# Side-chain swaps in a minibinder against a Methanomicrobiales nucleotidyltransferase domain-containing protein

The target was a nucleotidyltransferase domain-containing protein from Methanomicrobiales.

Target sequence: MKEPDSLKSISVLTPSVLQVIIRRIVAATNPDKIILFGSYATGKPDKDSDLDLLVIMHSSEPRHRRAPIINRALAGLLIPKDILVYTPEEIEEWKDVPLAFITQVMKTGVVVYDKKQKVSEPGPV

Starting binder sequence: PLSVREQLEKMLGALPPEARELGERYYESGDDEAARREFNEALRRLFGRAIRKEIMRNMRRVLEQ

All structures here were computer models, and every effect on binding was predicted from them rather than measured.

## 1. Q7M and E54D

The first design combined Q7M with E54D and came out behind the starting binder in the prediction. In the binder's first helix, Gln7 had rested against the target loop at Val97, Pro98 and Leu99, hydrogen-bonding to the Leu99 backbone. In its fourth helix, Glu54 had lain against target Phe101.

Methionine lacks glutamine's hydrogen-bonding amide, and aspartate is one carbon shorter than glutamate, so either swap could have hurt. The variant could not be placed reliably on the target, which left its contacts unknown. Neither swap was kept.

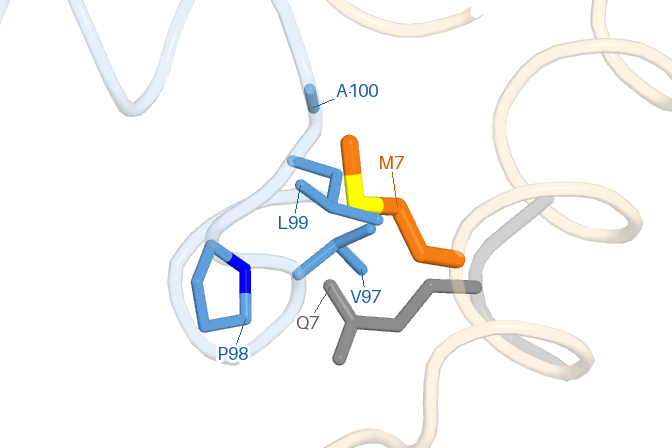
Q7M, with the variant laid onto the earlier pose near target Val97, Pro98, Leu99 and Ala100; old side chains are gray, new ones orange and target residues blue. In every panel, a dashed line is a polar contact in that particular model; some don't hold up in repeat predictions, and the text doesn't count them.

## 2. M11F and N58D

With M11F and N58D, the modelled interface deteriorated relative to the start. Binder Met11, in the first helix, had touched target Leu99 and Ala100, while binder Asn58, in the fourth, had hydrogen-bonded to the Leu99 backbone.

A rigid ring may not have fitted where flexible methionine did, and aspartate cannot donate a hydrogen bond as asparagine can. Without a dependable pose, these remained guesses. The starting binder stayed the best design so far.

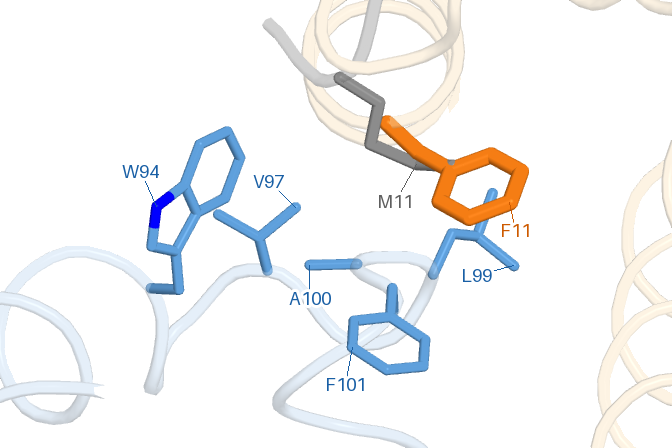
M11F beside target Trp94, Val97, Leu99, Ala100 and Phe101.

## 3. E54R and N58S

The pair E54R and N58S came out ahead in the prediction. Binder Arg54 kept the contact with target Phe101, added one with Leu84 and formed a salt bridge with Asp82. Binder Ser58 hydrogen-bonded to the target backbone at Phe101, where asparagine had used Leu99.

The whole binder also shifted. Its Met11, Arg61 and Gln65 gained contacts with target Val97, Gln104 and Leu99, respectively, while its Ala50 left target Phe37 and its Ile51 left target Leu84 and Phe101. Neither swap could be credited alone, and both were carried forward.

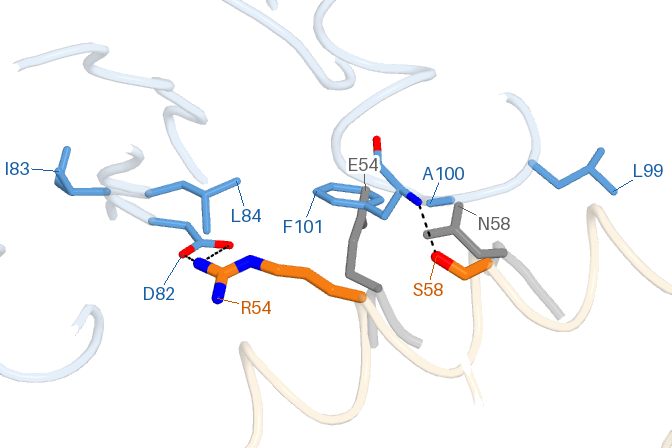
E54R and N58S, with the old binder laid onto the new pose, near target Asp82, Leu84, Leu99 and Phe101.

## 4. Q7N and K10L

Swapping in Q7N and K10L put the design far behind the best design so far in the prediction. Binder Gln7 had still been holding the target loop around Leu99. One helical turn along, binder Lys10 had lain against target Trp94 and Val97 and hydrogen-bonded to the backbone of Glu93.

Asparagine keeps the amide but shortens its reach, and leucine offers hydrocarbon without lysine's charged tip. Both polar contacts may therefore have suffered, although the new pose was too uncertain to tell. The swaps were dropped.

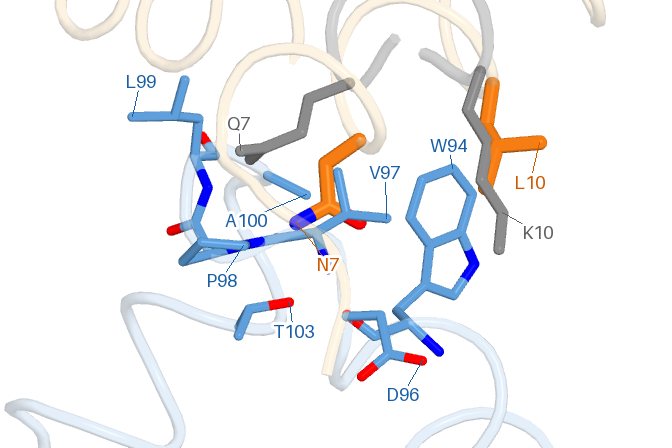
Q7N and K10L, with the variant laid onto the earlier pose, near target Trp94, Val97, Pro98 and Leu99.

## 5. L2I and A50F

The modelled interface deteriorated with L2I and A50F. Leu2, in the binder's opening loop, had touched target Asp96, and Ala50, in its fourth helix, had only grazed target Asp82. A bulky, nonpolar ring could be awkward beside that carboxylate, but no trustworthy pose emerged, and the change at position 2 may also have contributed. Neither swap was retained.

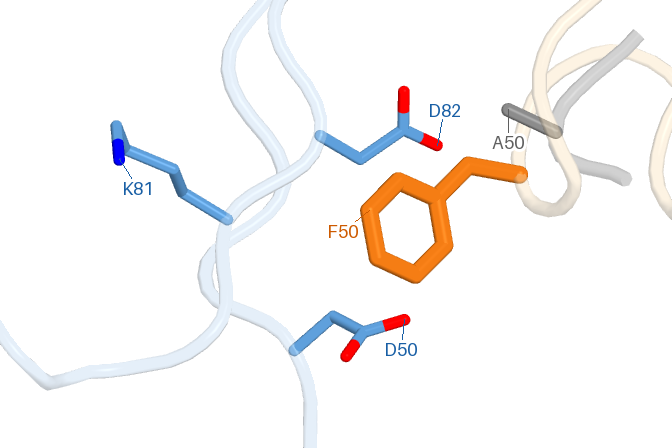
A50F near target Asp50, Lys81 and Asp82.

## 6. V4T and I51V

V4T and I51V together improved the modelled interface. In the binder's first helix, Thr4 only brushed target Leu99, which valine had contacted more fully. In the fourth helix, Val51 settled against target Phe37 and Phe101, whereas isoleucine had had no consistent partner.

The smaller side chain may have let the helix sit differently against these rings, though the swaps were not tested separately. As the pose moved, binder Ile55 reached target Phe101 and binder Ser58 gained a hydrogen bond to the target's Leu99 backbone. Binder Gln7 and Met11 lost target Pro98 and Val97, respectively, and binder Arg54 lost its salt bridge to target Asp82. Both swaps were kept.

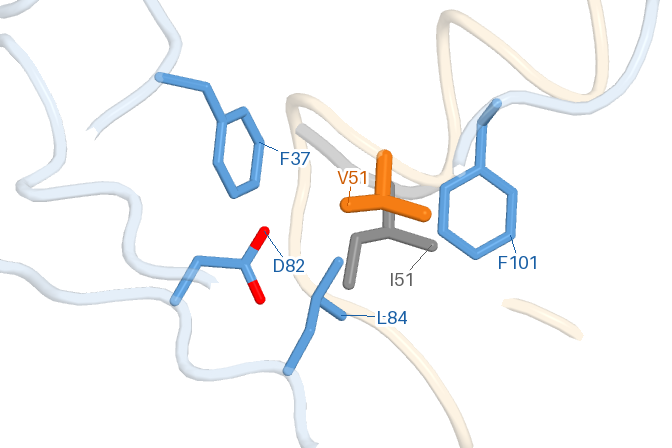
I51V, with the old binder laid onto the new pose, among target Phe37, Asp82, Leu84 and Phe101.

## 7. R54E

The single swap R54E, which restored the starting residue, came out far ahead in the prediction. Binder Arg54 had been left touching only target Phe101. Glu54 formed a salt bridge with target Arg63, hydrogen-bonded to Tyr86 and lay against Leu84, Tyr86 and Phe101. Glutamate plausibly suited this patch because its carbon stem could meet the nonpolar surfaces while its carboxylate found polar partners.

The pose shifted again. Binder Gln7, Phe47 and Ala50 picked up target Pro98, His64 and Asp82, respectively, while binder Val51 and Ile55 lost their recent aromatic contacts. Glu54 had not bridged to target Arg63 in the starting design, so its value seemed to depend on how the binder sat. This became the best design so far.

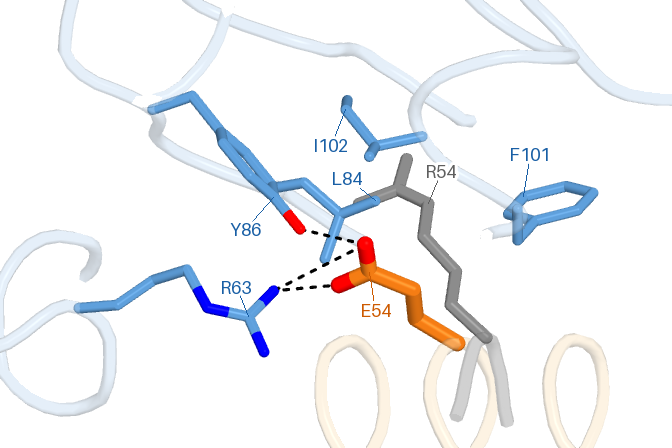
R54E, with the old binder laid onto the new pose, near target Arg63, Leu84, Tyr86 and Phe101.

## 8. M11I and A14P

With M11I and A14P, the modelled interface improved. Binder Ile11 touched target Trp94 and Ala100, just as methionine had in the preceding design. Pro14, in the loop after the binder's first helix, gave up alanine's contact with target Trp94 and made no lasting replacement.

The contacts did not explain the gain. Both new residues are less flexible than the old ones and might have steadied the binder. Both were carried forward.

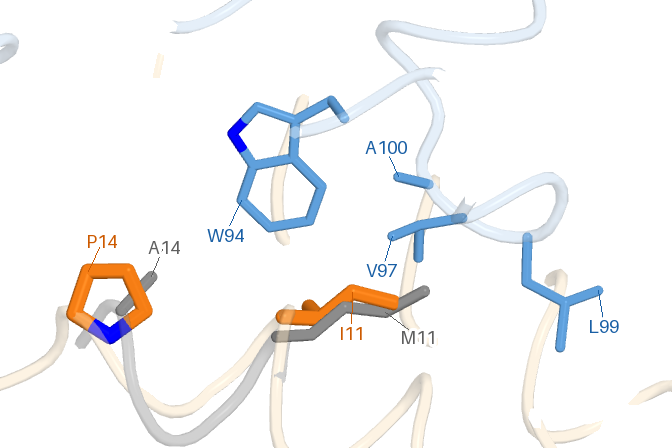
M11I and A14P near target Trp94, Val97, Leu99 and Ala100.

## 9. R49K and E54L

The design carrying R49K and E54L fell far behind in the prediction. Binder Arg49, in the fourth helix, had formed salt bridges with target Asp50 and Asp82. Lysine preserves the charge but lacks arginine's broad, multi-donor head. Leucine at binder position 54 could offer nonpolar contact, but could not replace glutamate's bonds to target Arg63 and Tyr86. The variant's placement was unreliable, and both swaps were discarded.

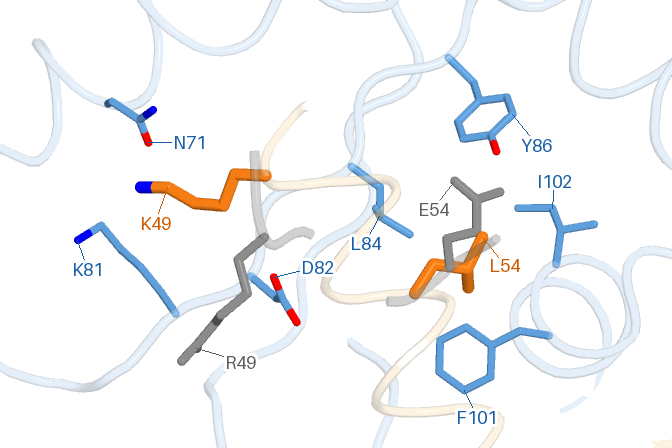
R49K and E54L near target Asp82, Leu84, Tyr86 and Phe101.

## 10. F47L and K53E

After F47L and K53E, the modelled interface deteriorated sharply. Phe47, in the loop before the binder's fourth helix, had rested on target His64, and binder Lys53, within that helix, had paired with target Asp50 and Asp82.

Glutamate would bring a negative charge to this acidic patch, making repulsion a reasonable explanation. However, the aromatic ring was removed at the same time, and there was no credible pose to inspect. Neither swap was kept.

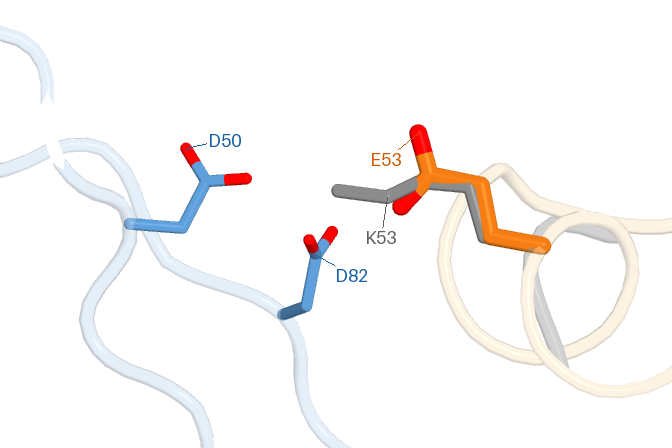
K53E, with the variant laid onto the earlier pose, beside target Asp50 and Asp82.

## 11. F47Y

F47Y alone came out far behind in the prediction. Tyrosine adds only a hydroxyl to the binder ring that had met target His64. That group may have lacked room or been costly to remove from water, but the uncertain pose could not establish why so small a change mattered so much. Phe47 stayed.

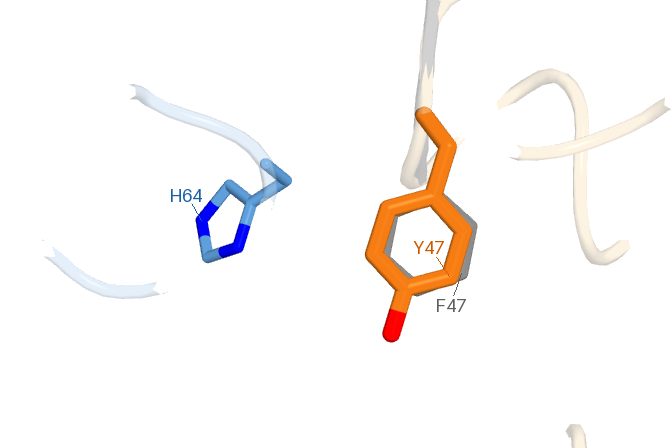
F47Y, with the variant laid onto the earlier pose, beside target His64.

## 12. F47L and E54I

Combining F47L with E54I caused a large deterioration in the modelled interface. Leucine lacks the flat ring that binder Phe47 had presented to target His64, and isoleucine cannot reproduce binder Glu54's polar bonds to target Arg63 and Tyr86. Either loss might have been enough. The binder found no well-defined position, and the swaps were set aside.

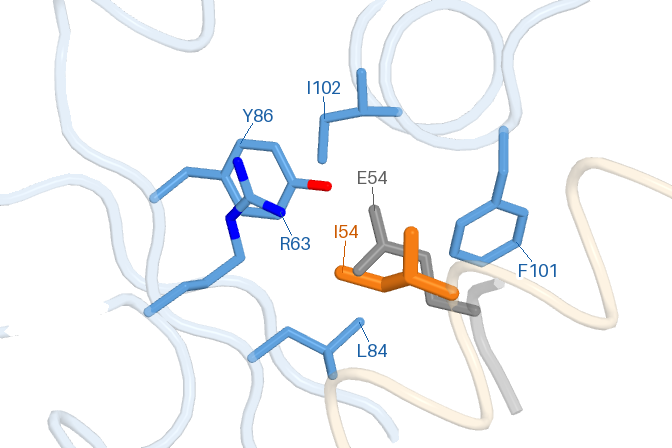
E54I near target Arg63, Leu84, Tyr86, Phe101 and Ile102.

## 13. K10L

On its own, K10L left the design far behind in the prediction. In the best design so far, binder Lys10 lay along target Trp94 and Val97, without its earlier hydrogen bond to Glu93.

Such nonpolar partners might seem to suit leucine, yet lysine's longer, unbranched chain or its charge apparently mattered. No reliable pose was available to distinguish these possibilities. The result suggested that K10L had also contributed to the loss in design 4, and Lys10 was retained.

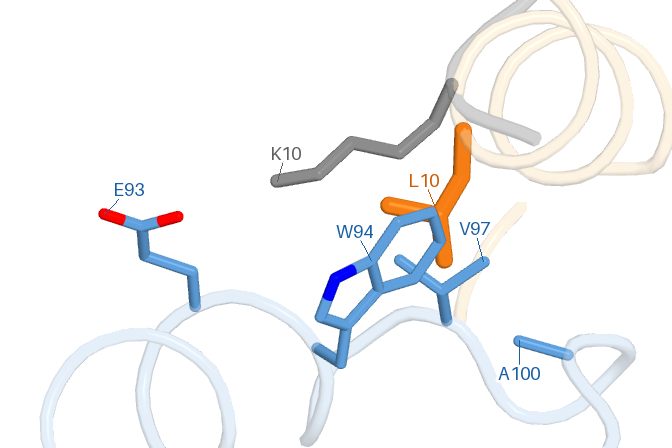
K10L, with the variant laid onto the earlier pose, near target Glu93, Trp94, Val97 and Ala100.

## 14. A50R and E54Q

The modelled interface deteriorated greatly with A50R and E54Q. Binder Ala50 had by now nestled against the target strand at Asp82, Ile83 and Leu84, where arginine may have been too large despite its complementary charge. Glutamine at binder position 54 keeps glutamate's shape but cannot form a salt bridge with target Arg63. The new arrangement was unresolved, and neither swap went forward.

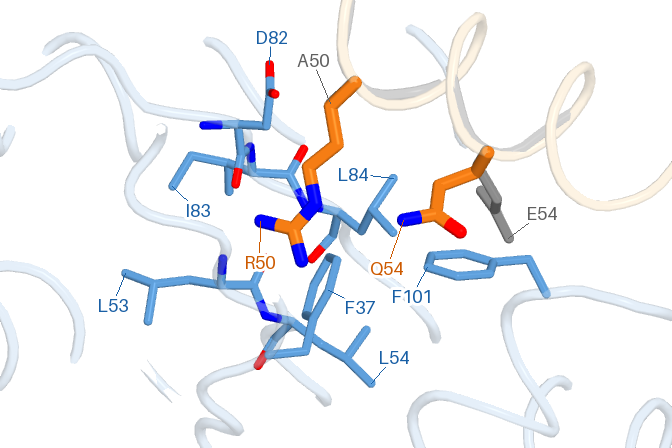
A50R and E54Q, with the variant laid onto the earlier pose, near target Phe37, Asp82, Ile83, Leu84 and Phe101.

## 15. L2V

L2V came out behind in the prediction. Binder Leu2 had made glancing contact with target Asp96 and Val97, and the shorter valine grazed only Asp96. Reduced reach may have played a part, but such faint contacts explained little. Leu2 was kept.

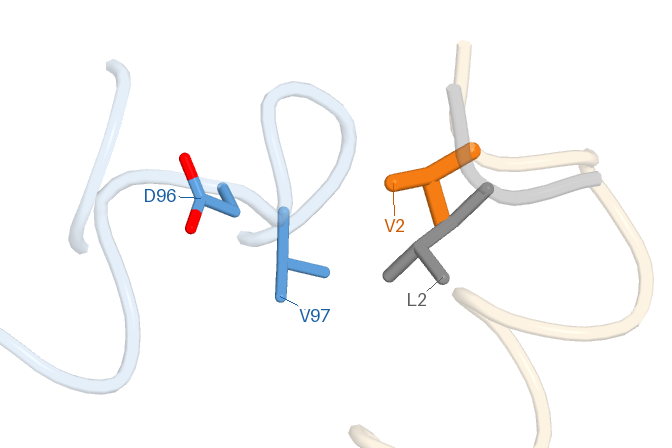
L2V beside target Asp96 and Val97.

## 16. T4A and S58D

T4A with S58D came out far behind in the prediction. Binder Ala4 lost threonine's light touch on target Leu99, while binder Asp58 still hydrogen-bonded to the target's Phe101 backbone.

Elsewhere, binder Gln7 lost its contacts with target Pro98 and Leu99, including the backbone hydrogen bond. New contacts from binder Leu2, Pro14 and Pro16 to target Val97, Arg63 and His64, respectively, evidently did not compensate. A charge beside the target loop may have disturbed the fit, though S58D was never tested alone. Both swaps were rejected.

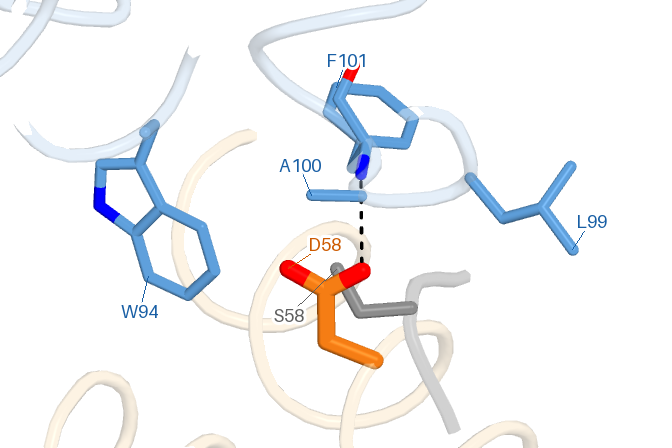
S58D near target Trp94, Leu99, Ala100 and Phe101.

## What the predictions favored

The best design overall was design 8, which carried V4T, M11I, A14P, I51V and N58S. It came out far ahead of the start in the prediction, with a confidently modelled interface.

Final binder sequence: PLSTREQLEKILGPLPPEARELGERYYESGDDEAARREFNEALRRLFGRAVRKEIMRSMRRVLEQ

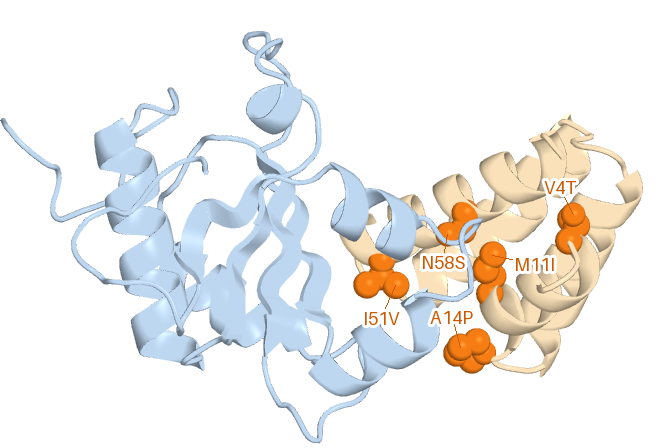
The whole final complex, with the target pale blue, the binder pale orange and side chains that differ from the start as orange spheres.

Along the target stretch from Trp94 to Gln104, the predictions favored nonpolar contact combined with hydrogen bonds to the backbone. The binder's first helix supplied a long amide at Gln7, a long, charged chain at Lys10 and an aliphatic group at Ile11. Its fourth helix added a small, neutral hydrogen-bonding residue at Ser58. Binder Arg57, Arg61, Val62 and Gln65 also met this stretch but were never varied.

Elsewhere, the predictions favored matched charges and a close fit. Binder Glu54 faced target Arg63 and Tyr86, positive binder residues at 49 and 53 faced target Asp50 and Asp82, a small binder Ala50 sat against the strand, and binder Phe47 met target His64.

Single swaps gave the firmest evidence on what to avoid in the binder: arginine in place of Glu54, tyrosine at 47, leucine at 10 and, less severely, valine at 2. Paired swaps argued more tentatively against replacing Gln7 or Arg49, adding bulk at 50, removing the charge at 54, or placing an acid at 53 or 58.